# Mutations in a nanobody against the Trp repressor

The target was the bacterial Trp repressor.

Target sequence: MTMDRDLLENISSINDLDELASFFDEIMTPGEVADLSLRWKLLIDLQSGMTQRKIAEKYGISLCKITRGSKILKKRDSVVKKILTRKSMDDP

Starting nanobody, numbered sequentially: QVQLQESGGGLVQPGGSLRLSCAASGSIDDSYSMGWYRQAPGKQREPVAISLSEDDSFYAEPVKGRFTISRDNAQNKVYLQMNSLKPEDTAVYYCWLVDYDVMSSSWGQGTQVTVSS

Here is the predicted structure of the unmutated complex.
């Protein structure tokens, strides 16, 4: 299942960060927002070379959630990996 | 854990060229990110060039157009071709690798590059 194209188009049209944050806060539950935010933080920590065990301790979460992040970064053409690599080059 | 060994550093005049090599102790493939970082005296280590695969590479802004990273997965090596060298490129250059299967990174011991007239 892929994300609805109309939803993607509307998200991509929002340029103001406060407005975008409000959009997600309105359409998602607080638990969904927390899960998405945590996934992003896990991906940053994984890309930086932090071990899966240290990440599990840092956030108090299962290795299952962390293994999902590792699979995303392992993918050869991962968009997330490219974004995070560019970020590390721009803000060392 | 993969071990890394750099070579090819040295003293060079401004405008000159050097080619750094890094040999990895084990088989590598496109599931490894590999690259080069550098650390100048009194400064923090910074990324220079990162190869996500044989076909996908990223460069720090100060080196774009002058440095070229390449990798040879069959020979377990990564290279950094450094052209049009400037005194500000003077640093210890470190080979770097990330194994995404175990989320572990490896660093070489470094090779000194000095650009001075």
């Amino acid at each position: 299942m892929t994300m609805d194209r109309d939803l993607l188009e509307n998200i991509s049209s929002i340029n103001d960060l406060d407005e975008l944050a409000s959009f997600f806060d309105e359409i998602m539950t607080p638990g969904e927002v927390a899960d998405l935010s945590l996934r992003w933080k896990l991906l940053i920590d994984l890309q930086s070379g932090m071990t899966q065990r240290k990440i599990a301790e840092k956030y108090g979460i299962s290795l299952c959630k962390i293994t999902r992040g590792s699979k995303i970064l392992k993918k050869r053409d991962s968009v997330v990996k490219k974004i995070l690599t560019r970020k590390s080059m721009d803000d060392p | 854990q993969v071990q890394l060994q750099e070579s090819g550093g040295g003293l060079v005049q401004p405008g000159g060229s050097l080619r750094l090599s890094c040999a990895a102790s084990g088989s590598i493939d496109d599931s490894y990110s590999m690259g080069w970082y550098r650390q100048a005296p009194g400064k923090q280590r910074e990324p220079v060039a990162i190869s996500l695969s044989e076909d996908d590479s990223f460069y720090a802004e100060p080196v774009k157009g002058r440095f070229t990273i390449s990798r040879d997965n069959a020979q377990n090596k990564v290279y950094l071709q450094m052209n049009s060298l400037k005194p500000e490129d003077t640093a210890v250059y470190y080979c770097w690798l990330v194994d995404y299967d175990v989320m572990s990174s490896s660093w070489g011991q470094g090779t000194q590059v000095t650009v001075s007239s």

All structures and binding outcomes described here were computed predictions, and none was measured.

## Design 1: D101S

D101S was predicted to be neutral. In the starting design, Asp101 of CDR3 lay against the target's Lys74 and formed a salt bridge with it. Serine removed the charge, and the variant could not be placed reliably on the target. The similar ranking nevertheless suggested that the bridge was dispensable. The starting design remained the running best.

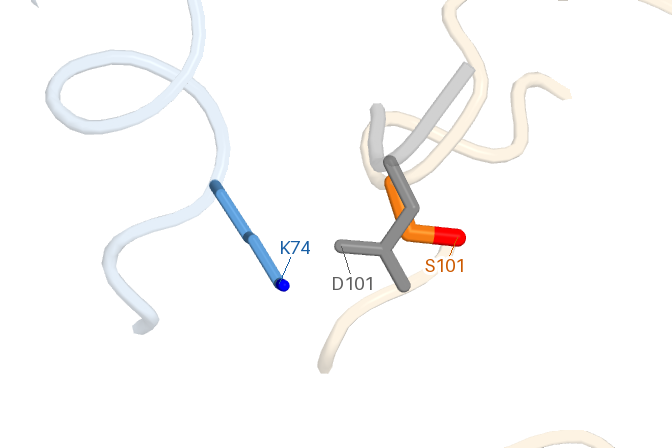
D101S beside the target's Lys74, with the old side chain in gray, the new one in orange and target residues in blue. The close-ups each come from a single predicted structure, whose polar contacts are dashed; the text counts only contacts that most of the models share.

## Design 2: D55E

Replacing Asp55 in CDR2 with glutamate left the ranking about level. Neither residue made a consistent contact with the target, so lengthening the side chain while keeping its charge apparently mattered little. The mutation was not kept.

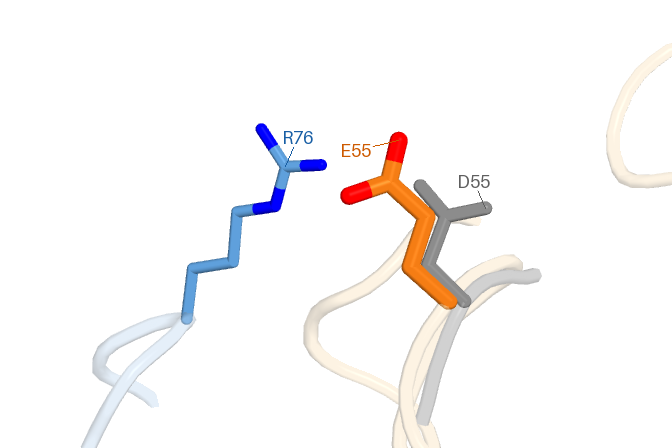
D55E, shown with the target's Arg76.

## Design 3: L52F

The L52F design ranked lower than the running best. Leu52 of CDR2 had rested against Lys81, Lys82 and Thr85 on a target helix, where the hydrocarbon stems of lysines can accommodate a nonpolar side chain. A rigid ring may have been too bulky there, although the variant's placement was too uncertain to show a clash. Leucine stayed.

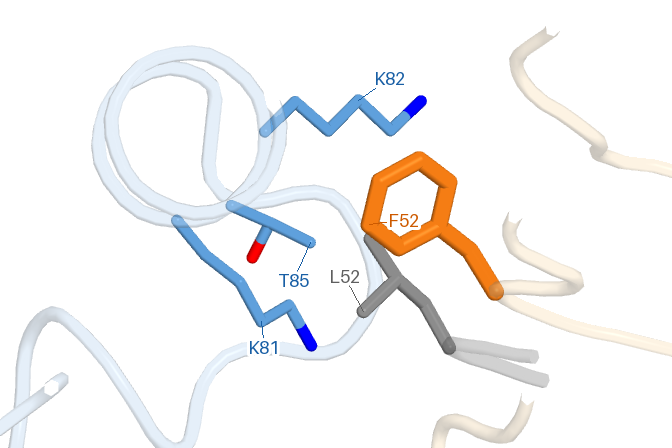
L52F with the target's Lys81, Lys82 and Thr85.

## Design 4: D101Y

D101Y was predicted to be deleterious and was dropped. Tyrosine gave up the salt bridge to the target's Lys74, and no dependable binding geometry emerged. Serine had also removed the charge, without a penalty, so the size of the ring was the likelier problem.

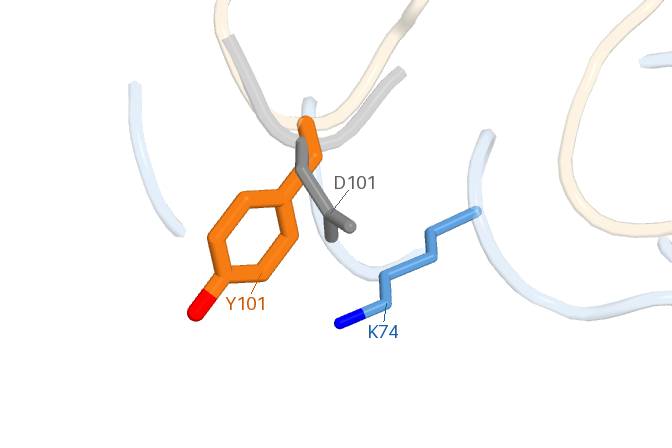
D101Y laid onto the earlier design's pose, beside the target's Lys74.

## Design 5: Y100F

With Y100F, the nanobody ranked lower. Tyr100 of CDR3 had hydrogen-bonded to the target's Gln47 while lying against Leu73, Lys74 and Lys81. Phenylalanine lacks only the hydroxyl, which pointed to that group as important, but the modelled complex was too uncertain to show what became of the ring. Tyrosine was retained.

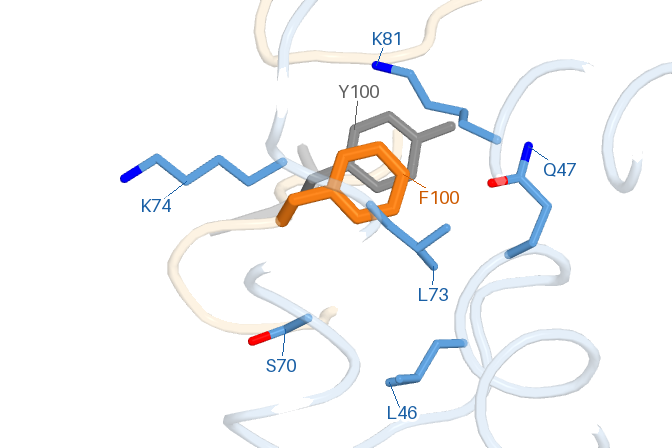
Y100F among the target's Leu46, Gln47, Ser70, Leu73, Lys74 and Lys81.

## Design 6: I50L and D56G

Together, the CDR2 mutations I50L and D56G were predicted to be deleterious. Ile50 had contacted the target's Thr85 and Met89, and Asp56 had formed a salt bridge with its Lys82. Leucine moved the side-chain branch, while glycine removed the charge and could have loosened the loop. With no trustworthy model of the complex, the effects could not be separated, and neither mutation was kept.

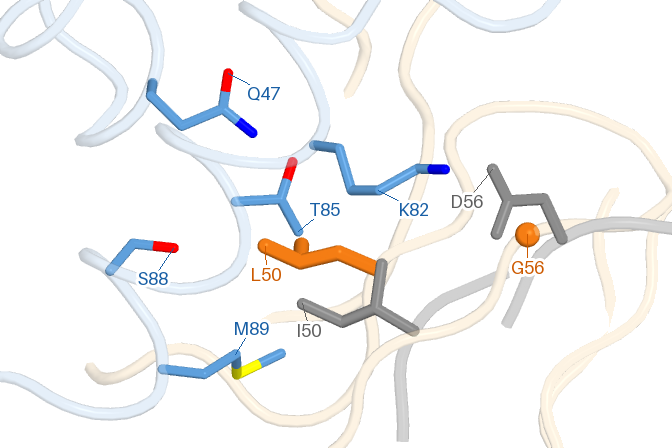
I50L and D56G with the target's Gln47, Lys82, Thr85, Ser88 and Met89.

## Design 7: V98R

V98R ranked higher and became the running best. Val98 in CDR3 had made no lasting contact, whereas arginine reached the backbone of the target's Leu46 and hydrogen-bonded to it. A long hydrogen-bond donor suits an exposed backbone carbonyl, which plausibly explained the gain. The binder's Asp101 lost its contact and salt bridge with the target's Lys74, another sign that this pairing was optional.

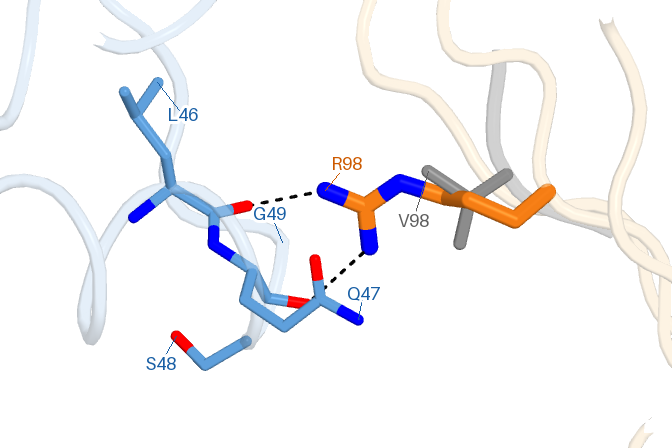
V98R near the target's Leu46, Gln47, Ser48 and Gly49.

## Design 8: F58E and Y100D

The combination of F58E and Y100D ranked far lower than the running best and was discarded. Phe58 of CDR2 had covered the target's Lys82, Thr85 and Arg86, while Tyr100 had hydrogen-bonded to Gln47 and lain against it, Leu73, Lys74 and Lys81. Acids might seem suited to such basic surroundings, yet the variant found no convincing placement. Losing both broad aromatic surfaces probably outweighed any attraction, though each mutation's share was unknown.

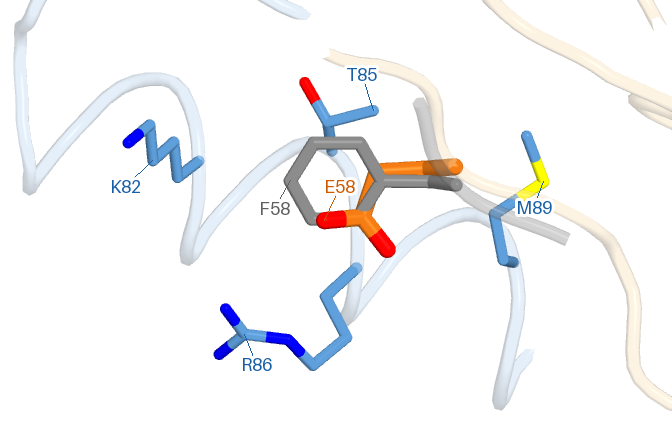
F58E with the target's Lys82, Thr85, Arg86 and Met89.

## Design 9: Y100F

Y100F, now alongside Arg98, was again predicted to be deleterious. This time the model was informative: phenylalanine kept the ring's contacts with the target's Gln47, Leu73, Lys74 and Lys81, but lost the hydrogen bond to Gln47. That strengthened the inference that the hydroxyl contributed beyond the ring's packing. Tyr100 stayed.

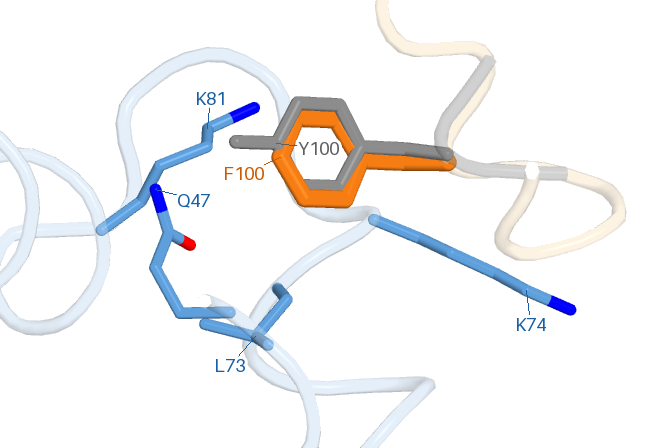
Y100F with the target's Gln47, Leu73, Lys74 and Lys81.

## Design 10: D29S and F58M

D29S with F58M was predicted to be beneficial, and both were carried into the new running best. Position 29 in CDR1 made no persistent contact as either residue. Met58 preserved phenylalanine's contacts with the target's Lys82, Thr85 and Arg86 and also reached Met89, perhaps because a flexible chain followed the helix surface more closely.

The binder's Ser31 also gained contact with the target's Arg76 and a backbone hydrogen bond to its Lys81. Either mutation, or both, could have produced the improvement.

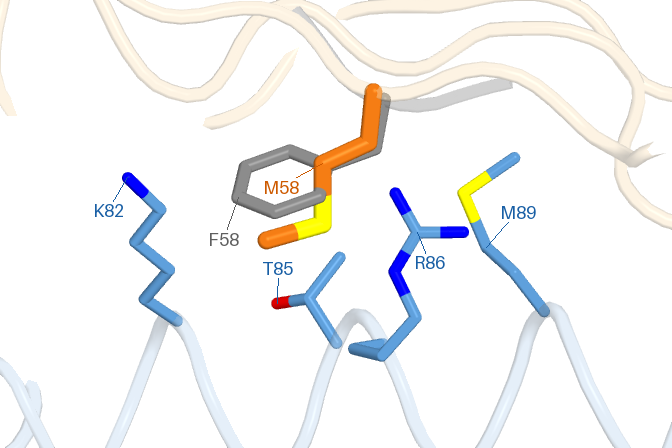
F58M against the target's Lys82, Thr85, Arg86 and Met89.

## Design 11: S53N

The S53N design ranked higher and took over as the running best. Ser53 of CDR2 had only grazed Arg76, in a loop of the target. Asparagine settled against that residue and hydrogen-bonded to its backbone. Loops often leave backbone groups free, and the longer amide side chain appeared to supply the reach that serine lacked.

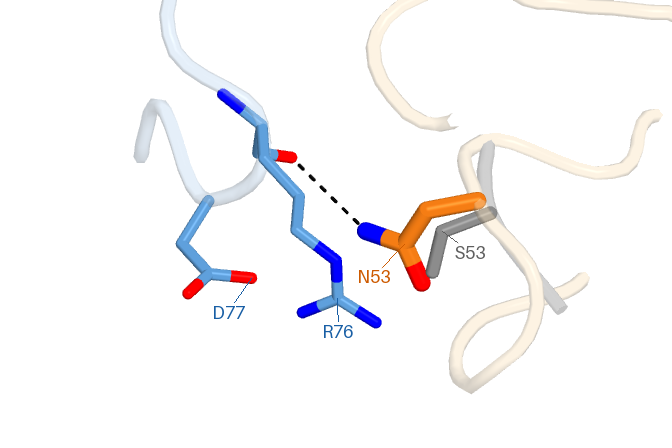
S53N beside the target's Arg76 and Asp77.

## Design 12: D55G

D55G was predicted to be strongly deleterious and was rejected. Although disengaged in the starting design, Asp55 by now formed a salt bridge with the target's Arg76, which glycine could not replace. The binder also lost the bridge from Asp30 to Arg76, the Ser31 hydrogen bond to Lys81 and the Leu52 contact with Lys82.

New contacts did not compensate: the binder's Glu46 met the target's Pro92, Asn53 hydrogen-bonded to Lys81, and Glu54 lay against Arg76. These scattered changes suggested that Asp55 had helped to position the loops.

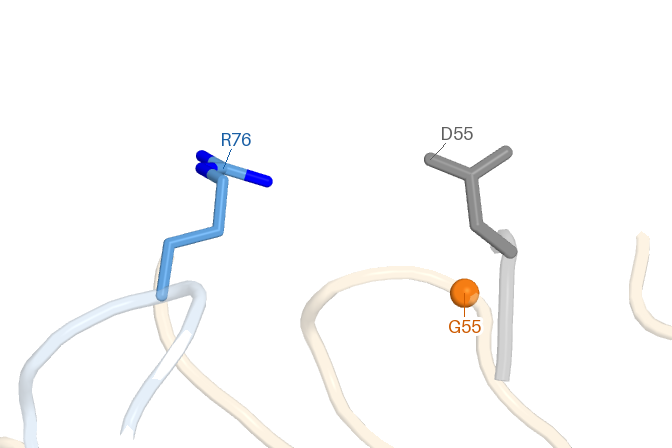
D55G with the target's Arg76.

## Design 13: R98L

Changing Arg98 to leucine gave a design that ranked lower. Leucine touched the target's Gln47 but could not hydrogen-bond to the Leu46 backbone, and the binder's Ser31 lost its bond to the target's Lys81. Both valine and leucine had now fared worse than arginine, consistent with a preference for a long polar donor. Arg98 was kept.

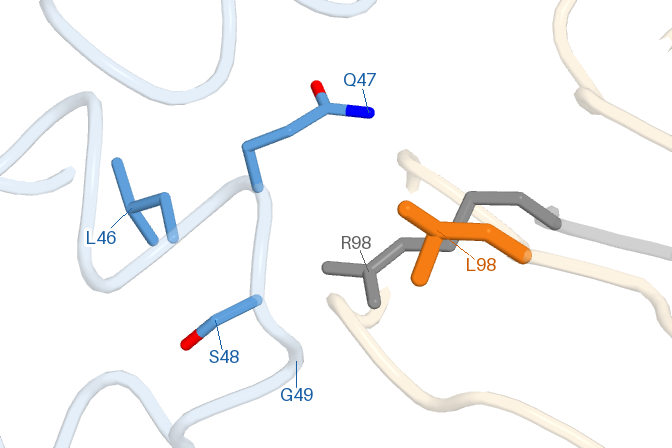
R98L near the target's Leu46, Gln47, Ser48 and Gly49.

## Design 14: L52E

L52E was predicted to be deleterious. In the running best, Leu52 lay against the target's Lys82 and Thr85. Glutamate contacted Lys81 and Thr85 and hydrogen-bonded to the threonine, but formed no salt bridge with either lysine. The binder's Ser31 also lost its bond to Lys81. Taken with L52F, this suggested a site suited to a medium-sized aliphatic residue, and leucine remained.

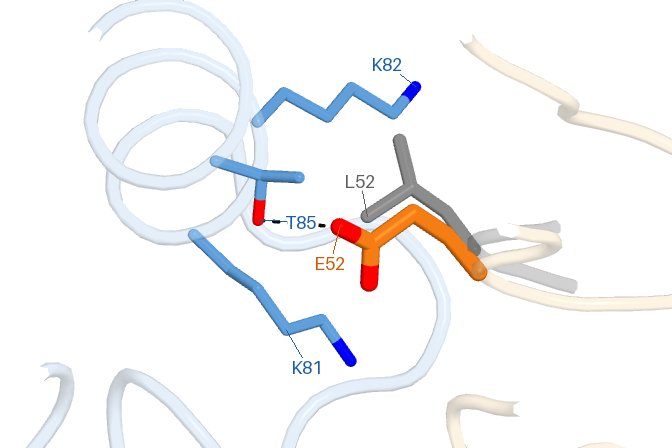
L52E with the target's Lys81, Lys82 and Thr85.

## Design 15: D56T and M58H

The design carrying D56T and M58H ranked lower, so neither was adopted. Asp56 by this stage sat near the target's like-charged Asp77, and threonine removed that pairing while just brushing Lys82. The binder's Lys64 also no longer lay close to the target's Arg86.

Histidine, however, kept only Thr85 and Arg86 of methionine's partners, losing Lys82 and Met89. Reduced nonpolar coverage may have outweighed the relief of repulsion, although neither mutation was tested alone.

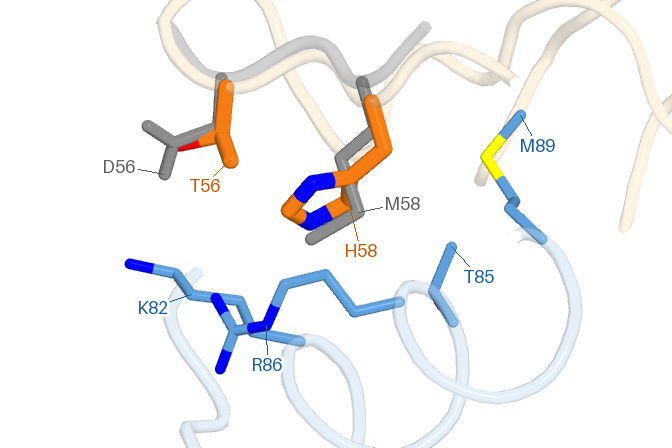
M58H and D56T with the target's Lys82, Thr85, Arg86 and Met89.

## Design 16: D55Y and D56Q

Pairing D55Y with D56Q was predicted to be deleterious, and the running best stood. Tyr55 lost aspartate's salt bridge to the target's Arg76 and found no stable partner. Gln56 removed the like charge near Asp77 but only skimmed Lys82.

The binder's Glu54 took over from Asp30 in bridging to Arg76, its Ser31 traded the bond to Lys81 for one to the Lys74 backbone, and its framework Pro47 left the target's Pro92. The substitute bridge may have softened the loss of Asp55, but the paired mutations left this uncertain.

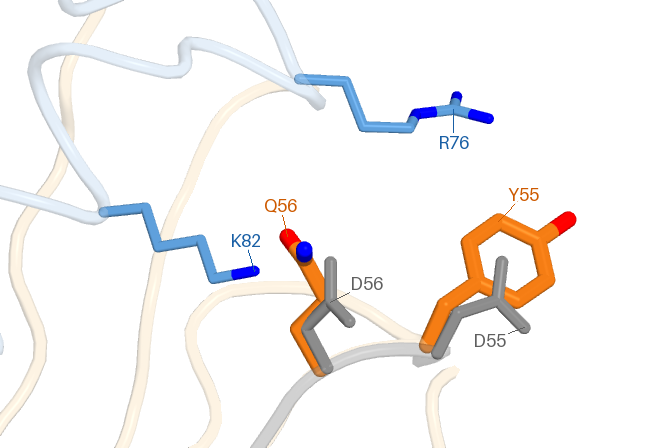
D56Q and D55Y with the target's Arg76 and Lys82.

## Design 17: D55G and M58A

D55G combined with M58A ranked far lower and was not kept. Glycine again lost the salt bridge to the target's Arg76, as did the binder's Asp30. Alanine retained contact with Met89 but was too short to cover Lys82, Thr85 and Arg86.

The binder's Ser31 switched its hydrogen bond from Lys81 to the Lys74 backbone, and its Lys64 was no longer near Arg86. D55G alone had already caused a large drop, so any added cost of M58A was unclear.

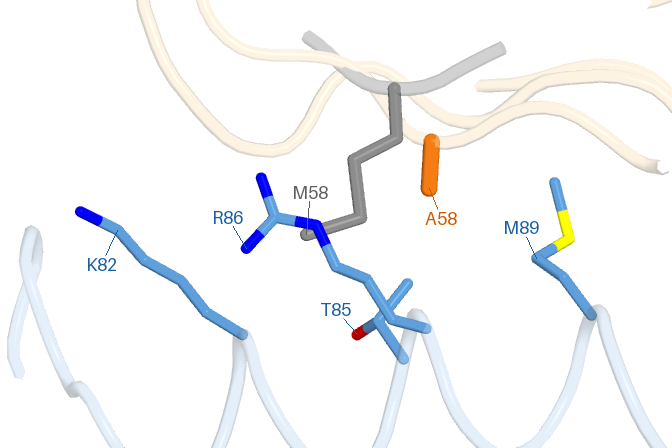
M58A with the target's Lys82, Thr85, Arg86 and Met89.

## The final design and the target's preferences

The best design overall was design 11, carrying D29S, S53N, F58M and V98R. It ranked far higher than the starting nanobody, with moderate confidence in its predicted interface.

Final sequence: QVQLQESGGGLVQPGGSLRLSCAASGSISDSYSMGWYRQAPGKQREPVAISLNEDDSMYAEPVKGRFTISRDNAQNKVYLQMNSLKPEDTAVYYCWLRDYDVMSSSWGQGTQVTVSS

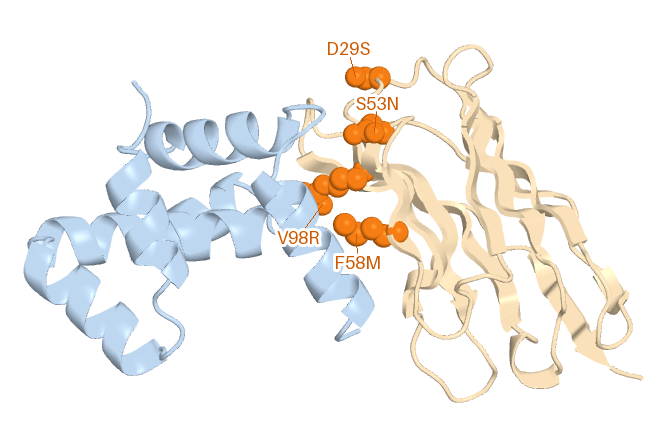
The final complex, with the target in pale blue, the binder in pale orange and side chains that differ from the start as orange spheres.

Along the target helix bearing Lys82, Thr85, Arg86 and Met89, the predictions favored nonpolar coverage from the binder's Ile50, Leu52 and Met58. Leucine at 52 was preferred to both a ring and an acid. Support for isoleucine at 50 and methionine at 58 was less direct, because those positions changed only in paired mutations.

Around the target's Arg76, they favored acids and hydrogen bonding. The binder's Asp30 and Asp55 formed salt bridges, Asn53 bonded to the backbone, and Ser31 lay alongside. Once Asp55 was engaged, every design that replaced it ranked lower, especially those with glycine.

In CDR3, the predictions favored arginine at 98, reaching the target's Leu46 backbone, and tyrosine at 100, offering both a ring and a hydroxyl for Gln47. The binder's Met103 lay against Leu46 and Ser70 but was never varied. Asp101 bridged to Lys74 again in the final model, though earlier its position had tolerated serine and disfavored tyrosine.

The changes to avoid, on these predictions, were glycine at 55, aliphatic residues at 98, loss of the hydroxyl at 100, and acids in place of packing residues merely because target lysines and arginines were nearby.